# Reshaping a nanobody against a DjlA N-terminal domain protein

An aspartate near the end of a helix was the landmark of this site, its acidic side chain facing the backbone of a nanobody loop. It belonged to the target, a co-chaperone DjlA N-terminal domain-containing protein from Hyphomicrobiales, of which the sequence here may be a single domain.

Target sequence: MDEAKANAREHFFAAIRTLAASSDSIQTRLINATESILQVTINEFEGDRELKIRFARILDLLAVDQDDLERTAVETAAHMTDFEAVKVADLICDFFIDLH

Starting nanobody (VHH): QVQLQESGGGLVQAGGSLRLSCTASGRDFSTYEIGWFRQAPGKEREFVATVLGRGIFTDYADSVKGRFTISRDNAKNTVYLQMNSLKPEDTAVYYCAAVDLYVYPKADDYPYWGQGTQVTVSS

All structures and changes in binding came from computational modelling, and none was measured. Residues are numbered sequentially along each chain, without an antibody numbering scheme.

The aspartate was target D60, met by the binder's CDR2 loop. Nearby, target R57 formed a salt bridge with binder E33 in CDR1, while CDR3 lay across target L61, E84, K87 and L91. Each variant was made from, and compared with, the best design so far, called the reference. Replacements always refer to the binder.

## The helical face around target R57 and L61

The first variant combined E33Y in CDR1 with Y102H in CDR3 and was predicted to weaken binding. It gave up the acid that paired with target R57 and the tyrosine that rested on target L61 and E84. Either loss could have mattered, but the complex was too uncertain to show new contacts.

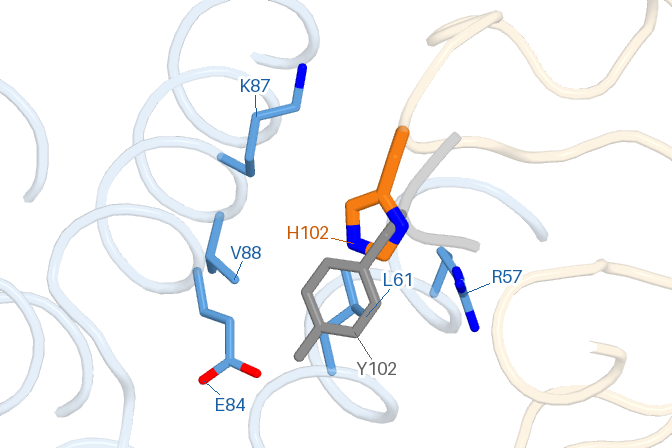
Y102H near target L61, E84 and K87, with the old side chain gray, the new one orange and target residues blue. In every panel, a dashed line is a polar contact in that particular model; the discussion ignores those that don't recur across predictions.

P105W, in CDR3, left predicted binding about the same. Like the proline, the tryptophan lay against target L91 and hydrogen-bonded to target R57 through its backbone. The extra bulk apparently found nothing more to do.

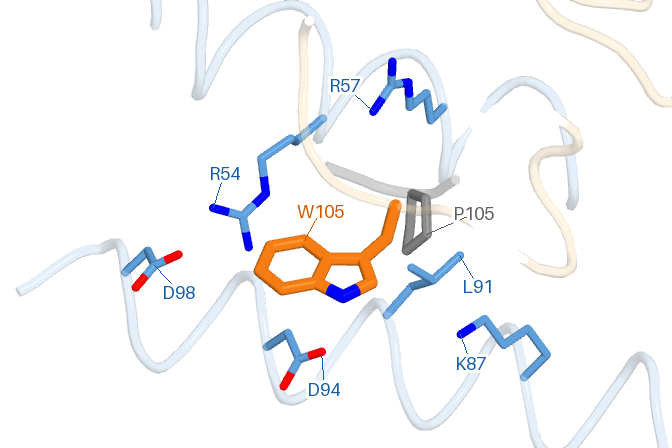
P105W with target R57, K87 and L91.

Together, G53M and I56M in CDR2 made little difference to predicted binding. Binder M53 kept the backbone hydrogen bond to target D60 and added packing on D60 and L61, while binder M56 touched target V64 instead of D65. This edge seemed able to accommodate flexible side chains.

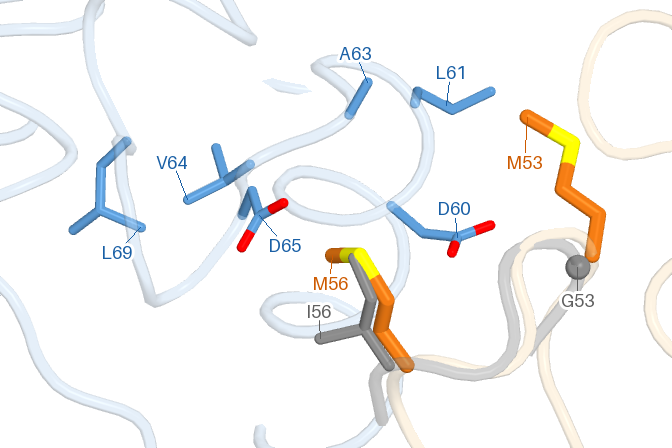
G53M and I56M beside target D60, L61, V64 and D65.

Pairing G53H with Y102I was predicted to weaken binding. The histidine still hydrogen-bonded to target D60, and the isoleucine touched target L61, F83 and E84. However, the backbone hydrogen bonds from binder 102 to target K87 and from binder P105 to target R57 disappeared. That loosening of CDR3 may have outweighed new packing between binder T50 and target I53.

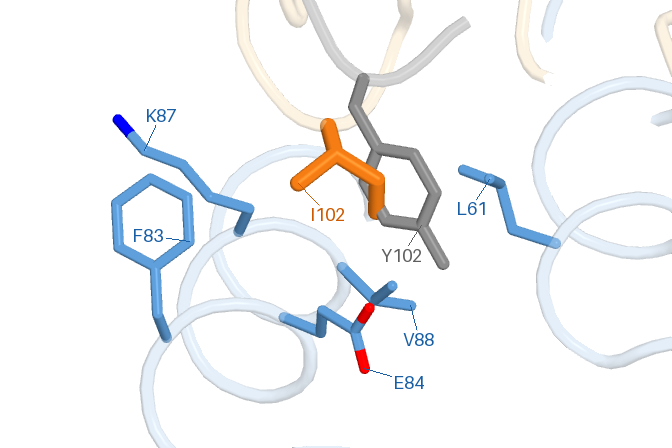
Y102I among target L61, F83, E84 and K87.

## CDR2 along the helix bearing target D60

F57M in CDR2 with L101D in CDR3 was predicted to weaken binding greatly, and no reliable arrangement emerged. Binder F57 had covered target I42 and A56, and binder L101 had rested on target R57 and L61. Losing the ring, or putting an acid near target D60, could each have been costly.

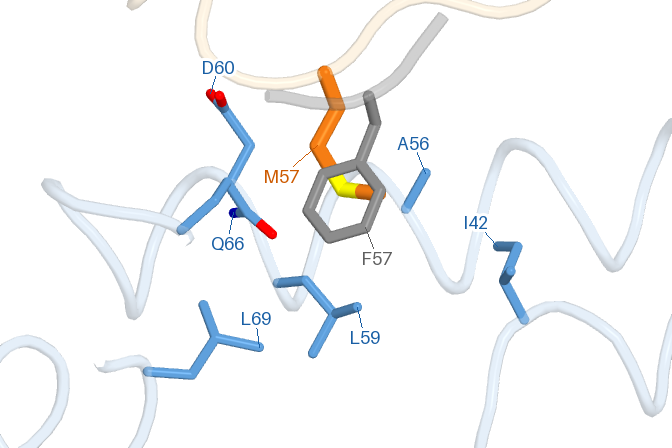
F57M near target I42 and A56.

Weaker binding was predicted for R54Y with Y102D. Binder R54 had hydrogen-bonded to the target backbone at D60 and A63, a job well suited to arginine's long reach. The new aspartate, meanwhile, brought negative charge toward target E84. Both explanations remained tentative because the variant could not be placed with confidence.

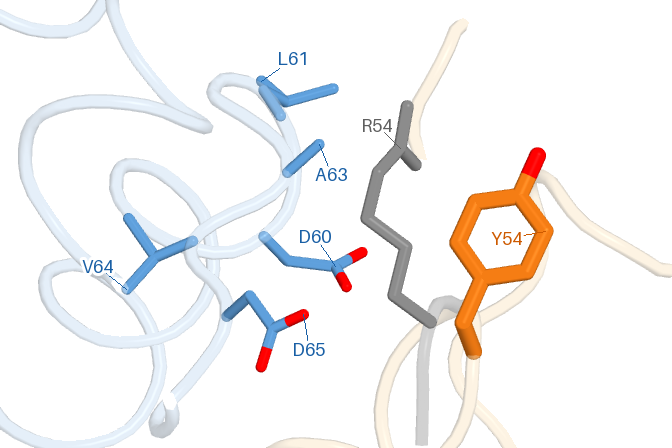
R54Y beside target D60, L61 and A63.

L52T, in CDR2, was predicted to strengthen binding. The leucine had packed against target A56, R57 and D60, whereas the smaller threonine hydrogen-bonded to D60 while still touching it. Binder I56 also gained packing and a backbone hydrogen bond there, and binder E33 settled against target R57. A short hydroxyl side chain probably suited the acid better and let the loop close around it. This variant became the reference.

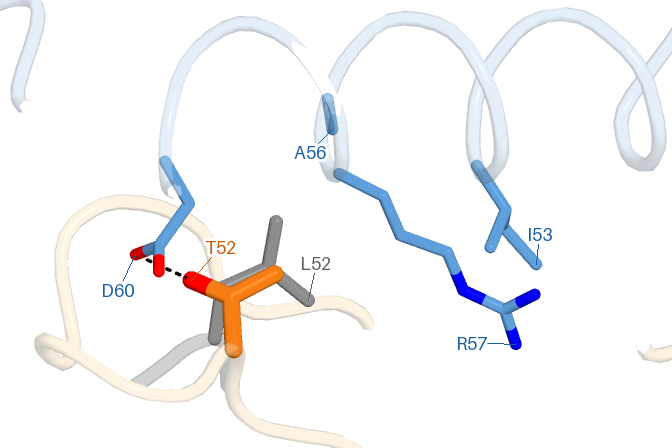
L52T with target A56, R57 and D60.

## CDR3 over target E84, K87 and L91

The neighbouring replacements Y104P and P105T were predicted to strengthen binding greatly. Binder Y104 had made no lasting contact, but P104 took over the packing on target L91 from position 105, where the threonine now made a backbone hydrogen bond to target R57. The backbone of binder A107 bonded to target E50, and binder F57 shifted from target L59 to K52. Moving the rigid proline may have reshaped the loop favorably, though neither replacement could be credited alone. Both were carried forward.

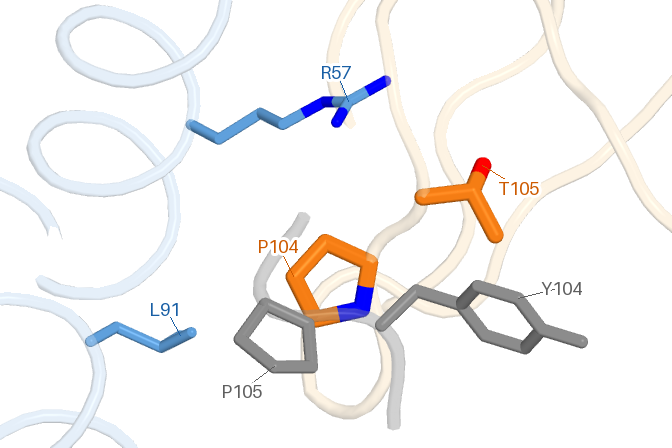
Y104P and P105T near target R57 and L91, with the old binder laid onto the new pose.

On its own, Y102R was predicted to weaken binding. The arginine formed a salt bridge with target E84 but abandoned the tyrosine's packing across target L61, E84, K87 and V88. Binder framework residue F47 also left target R49. An exposed charge pair was apparently poor compensation for broad coverage by a ring.

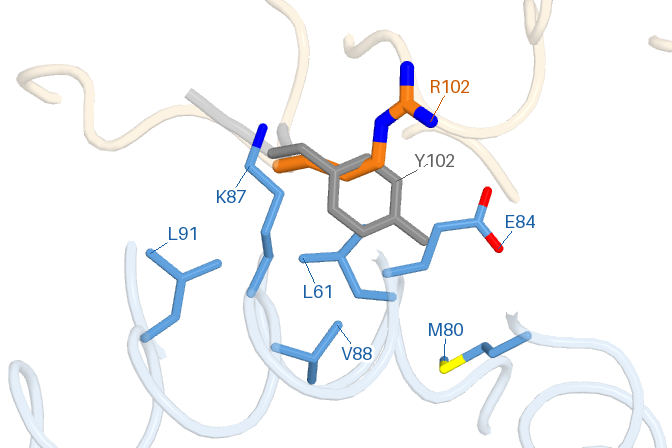
Y102R among target L61, E84, K87 and V88.

For R54S with Y102Q, the prediction was much weaker binding, without a dependable structure. Serine lacked the reach of the arginine that had bonded to the target backbone at D60 and L61, and glutamine lacked the tyrosine's flat face. Their separate costs were unknown.

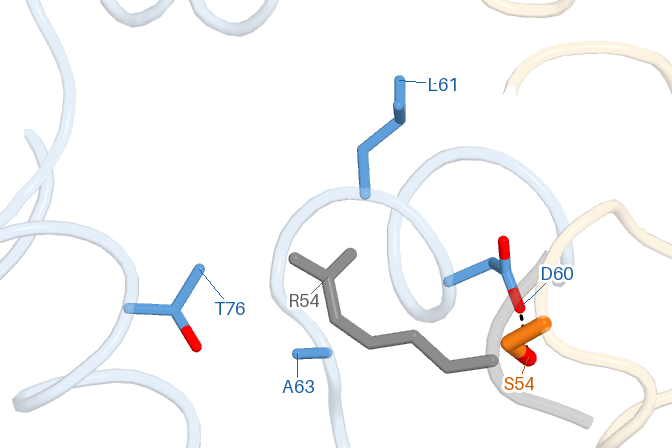
R54S near target D60, L61 and A63.

## The rim around target D60 and the patch at A56

G55V in CDR2, made with L101I, was predicted to weaken binding. The isoleucine preserved the leucine's contacts with target R57, D60 and L61. The valine, however, only grazed D60, losing the glycine's backbone hydrogen bond, and binder I56 slid from target A63 to L59. A branched residue may have distorted the turn, although the pairing left this unproven.

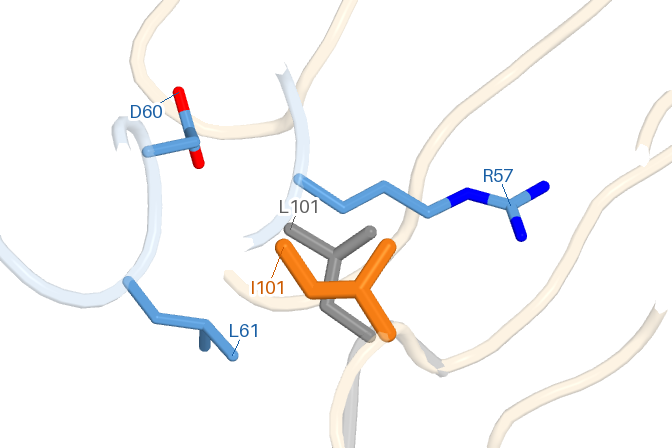
L101I against target R57, D60 and L61.

I56R with K106R in CDR3 was predicted to weaken binding sharply. Binder 106 still touched target E50, but R56 scarcely met target D60, A63, V64 and D65, where the isoleucine had packed. Binder 55 and 56 both lost their backbone hydrogen bonds to D60. Nearby acids were evidently not enough to hold an arginine against this rim.

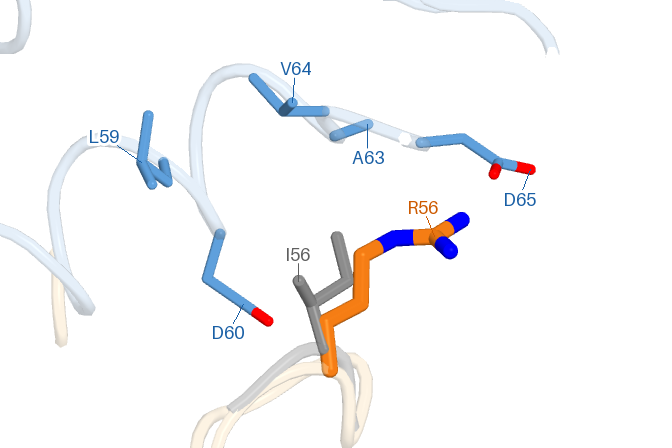
I56R beside target D60, A63, V64 and D65.

A large loss of predicted binding followed R54K with L101F. The lysine kept much of the arginine's role but no longer bonded to the backbone of target L61. The phenylalanine touched L61 while losing target R57 and D60, and binder A107 lost its bond to target E50. Even chemically similar replacements could apparently disturb the fit.

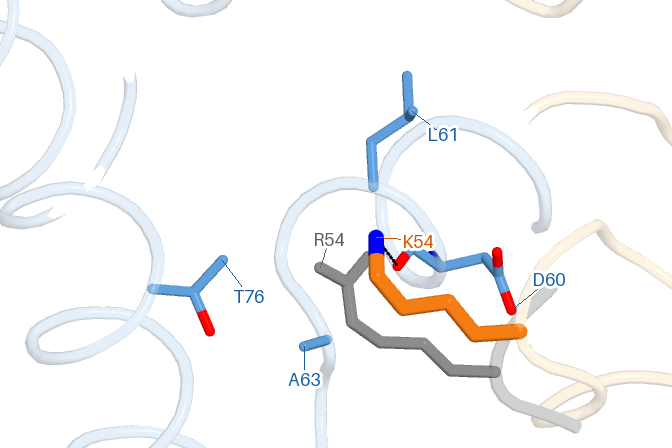
R54K with target D60, L61 and A63.

With I56Y and L101Q, predicted binding was essentially unchanged. The tyrosine covered target A63, V64 and D65 and reached R71, although binder 55 and 56 lost their backbone bonds to target D60. The glutamine kept the leucine's packing and added its own hydrogen bond to D60. Gains and losses may have cancelled, and the reference stayed.

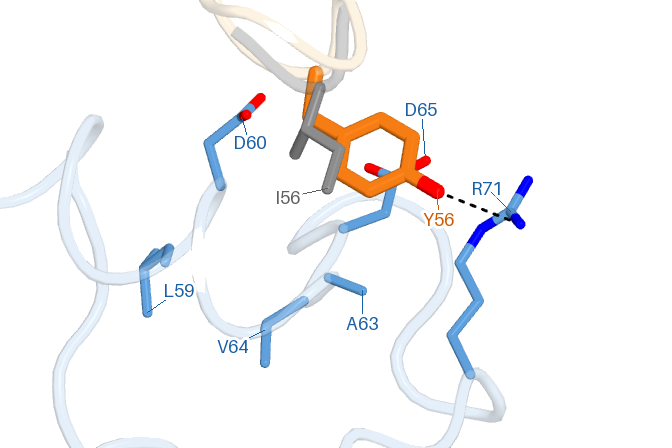
I56Y near target A63, V64, D65 and R71.

F57L with D59Y was predicted to weaken binding severely. It removed both the ring covering target I42, K52 and A56 and the acid paired with target R49. No trustworthy complex remained to show which mattered more.

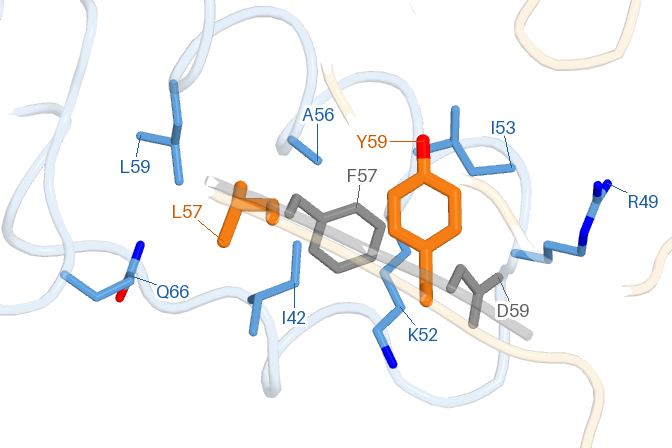
F57L and D59Y near target I42, R49, K52 and A56.

## The loops spanning target E50 to K87

I34M in CDR1 together with K106S was predicted to strengthen binding. Neither residue at binder 34 made steady contact with the target, and the serine merely brushed target E50 and R57, where the lysine had packed on E50. The contacts did not explain the gain. Both replacements entered the reference.

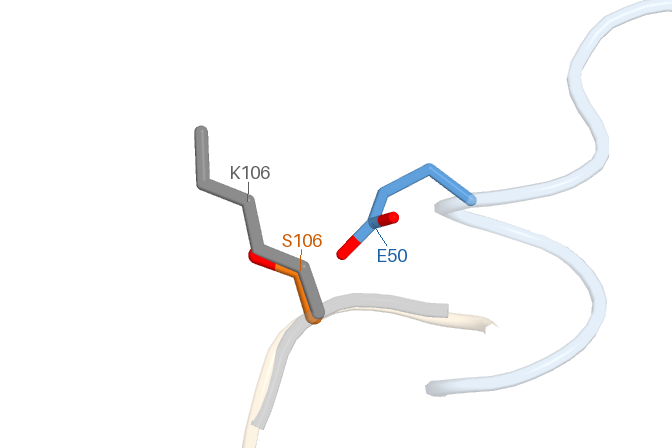
K106S beside target E50.

L101K alone was predicted to weaken binding greatly. The lysine kept contact with target L61 but left R57, and binder R54 lost its bond to the L61 backbone. A positive charge was probably unwelcome beside the target's arginine, given that neutral glutamine had been tolerated in an earlier pair.

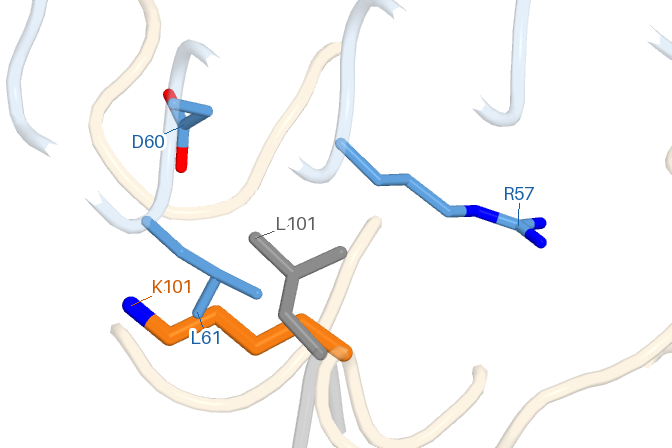
L101K near target R57, D60 and L61.

Much weaker binding was predicted when G53A accompanied T105L. The alanine retained the backbone bond to target D60, but the leucine lost the threonine's hold on target R57. Binder I56 also left target V64 and D65, and binder R54 lost its bond to target L61. Earlier references had tolerated bulk at both positions, so size alone seemed an unlikely cause.

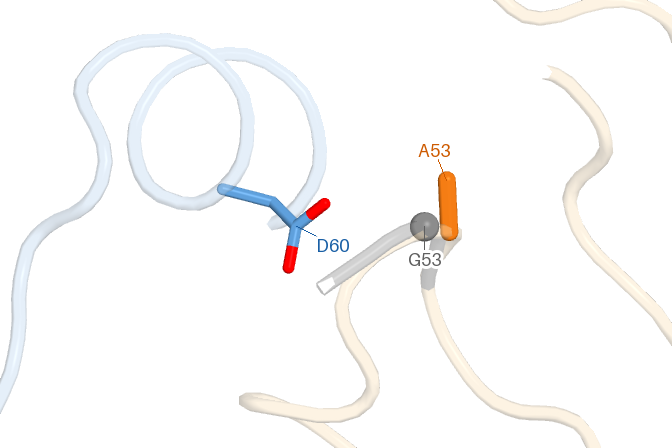
G53A beside target D60.

Y102N was predicted to weaken binding markedly. The tyrosine had spanned target L61, E84 and K87, whereas the asparagine only skimmed K87, and binder I56 lost contact with target D65. A short polar side chain probably left too much of this patch uncovered.

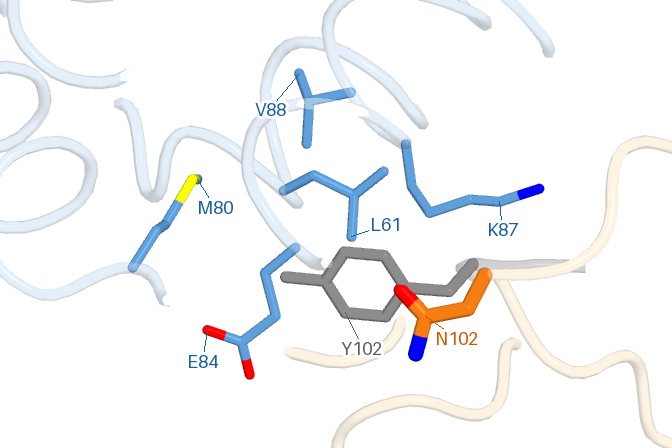
Y102N among target L61, E84 and K87.

## What the target wants from a binder

The best design carried I34M, L52T, Y104P, P105T and K106S. It was predicted to bind far more strongly than the starting nanobody, with a confidently modelled interface.

Final nanobody: QVQLQESGGGLVQAGGSLRLSCTASGRDFSTYEMGWFRQAPGKEREFVATVTGRGIFTDYADSVKGRFTISRDNAKNTVYLQMNSLKPEDTAVYYCAAVDLYVPTSADDYPYWGQGTQVTVSS

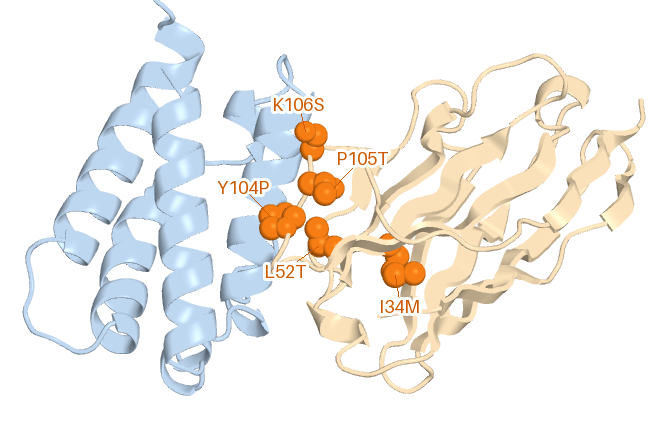
The whole final complex, with the target pale blue, the binder pale orange and side chains that differ from the start as orange spheres.

The predictions favored surrounding target D60 with hydrogen bonds, from a small hydroxyl side chain at binder 52 and from the backbone of binder 53 to 56. They supported keeping R54 and G55 in that turn, with an uncharged side chain at 56 against the target's loop, though these positions were only changed in pairs.

In CDR3, they favored tyrosine at 102 across target L61, E84 and K87, leucine at 101 against target R57 and L61, and the combination of P104 on target L91 with T105 bonded to R57. Binder M34 and S106 were favored together, for reasons that stayed unclear.

The best model also retained binder F57 over target I42 and A56, and acidic binder residues opposite the target's arginines: E33 at R57, and D59 and D108 at R49. The clearest things to avoid, according to the predictions, were lysine at binder 101 and arginine or asparagine at 102. More broadly, they discouraged giving up close packing or backbone hydrogen bonds for a charge that merely looked complementary.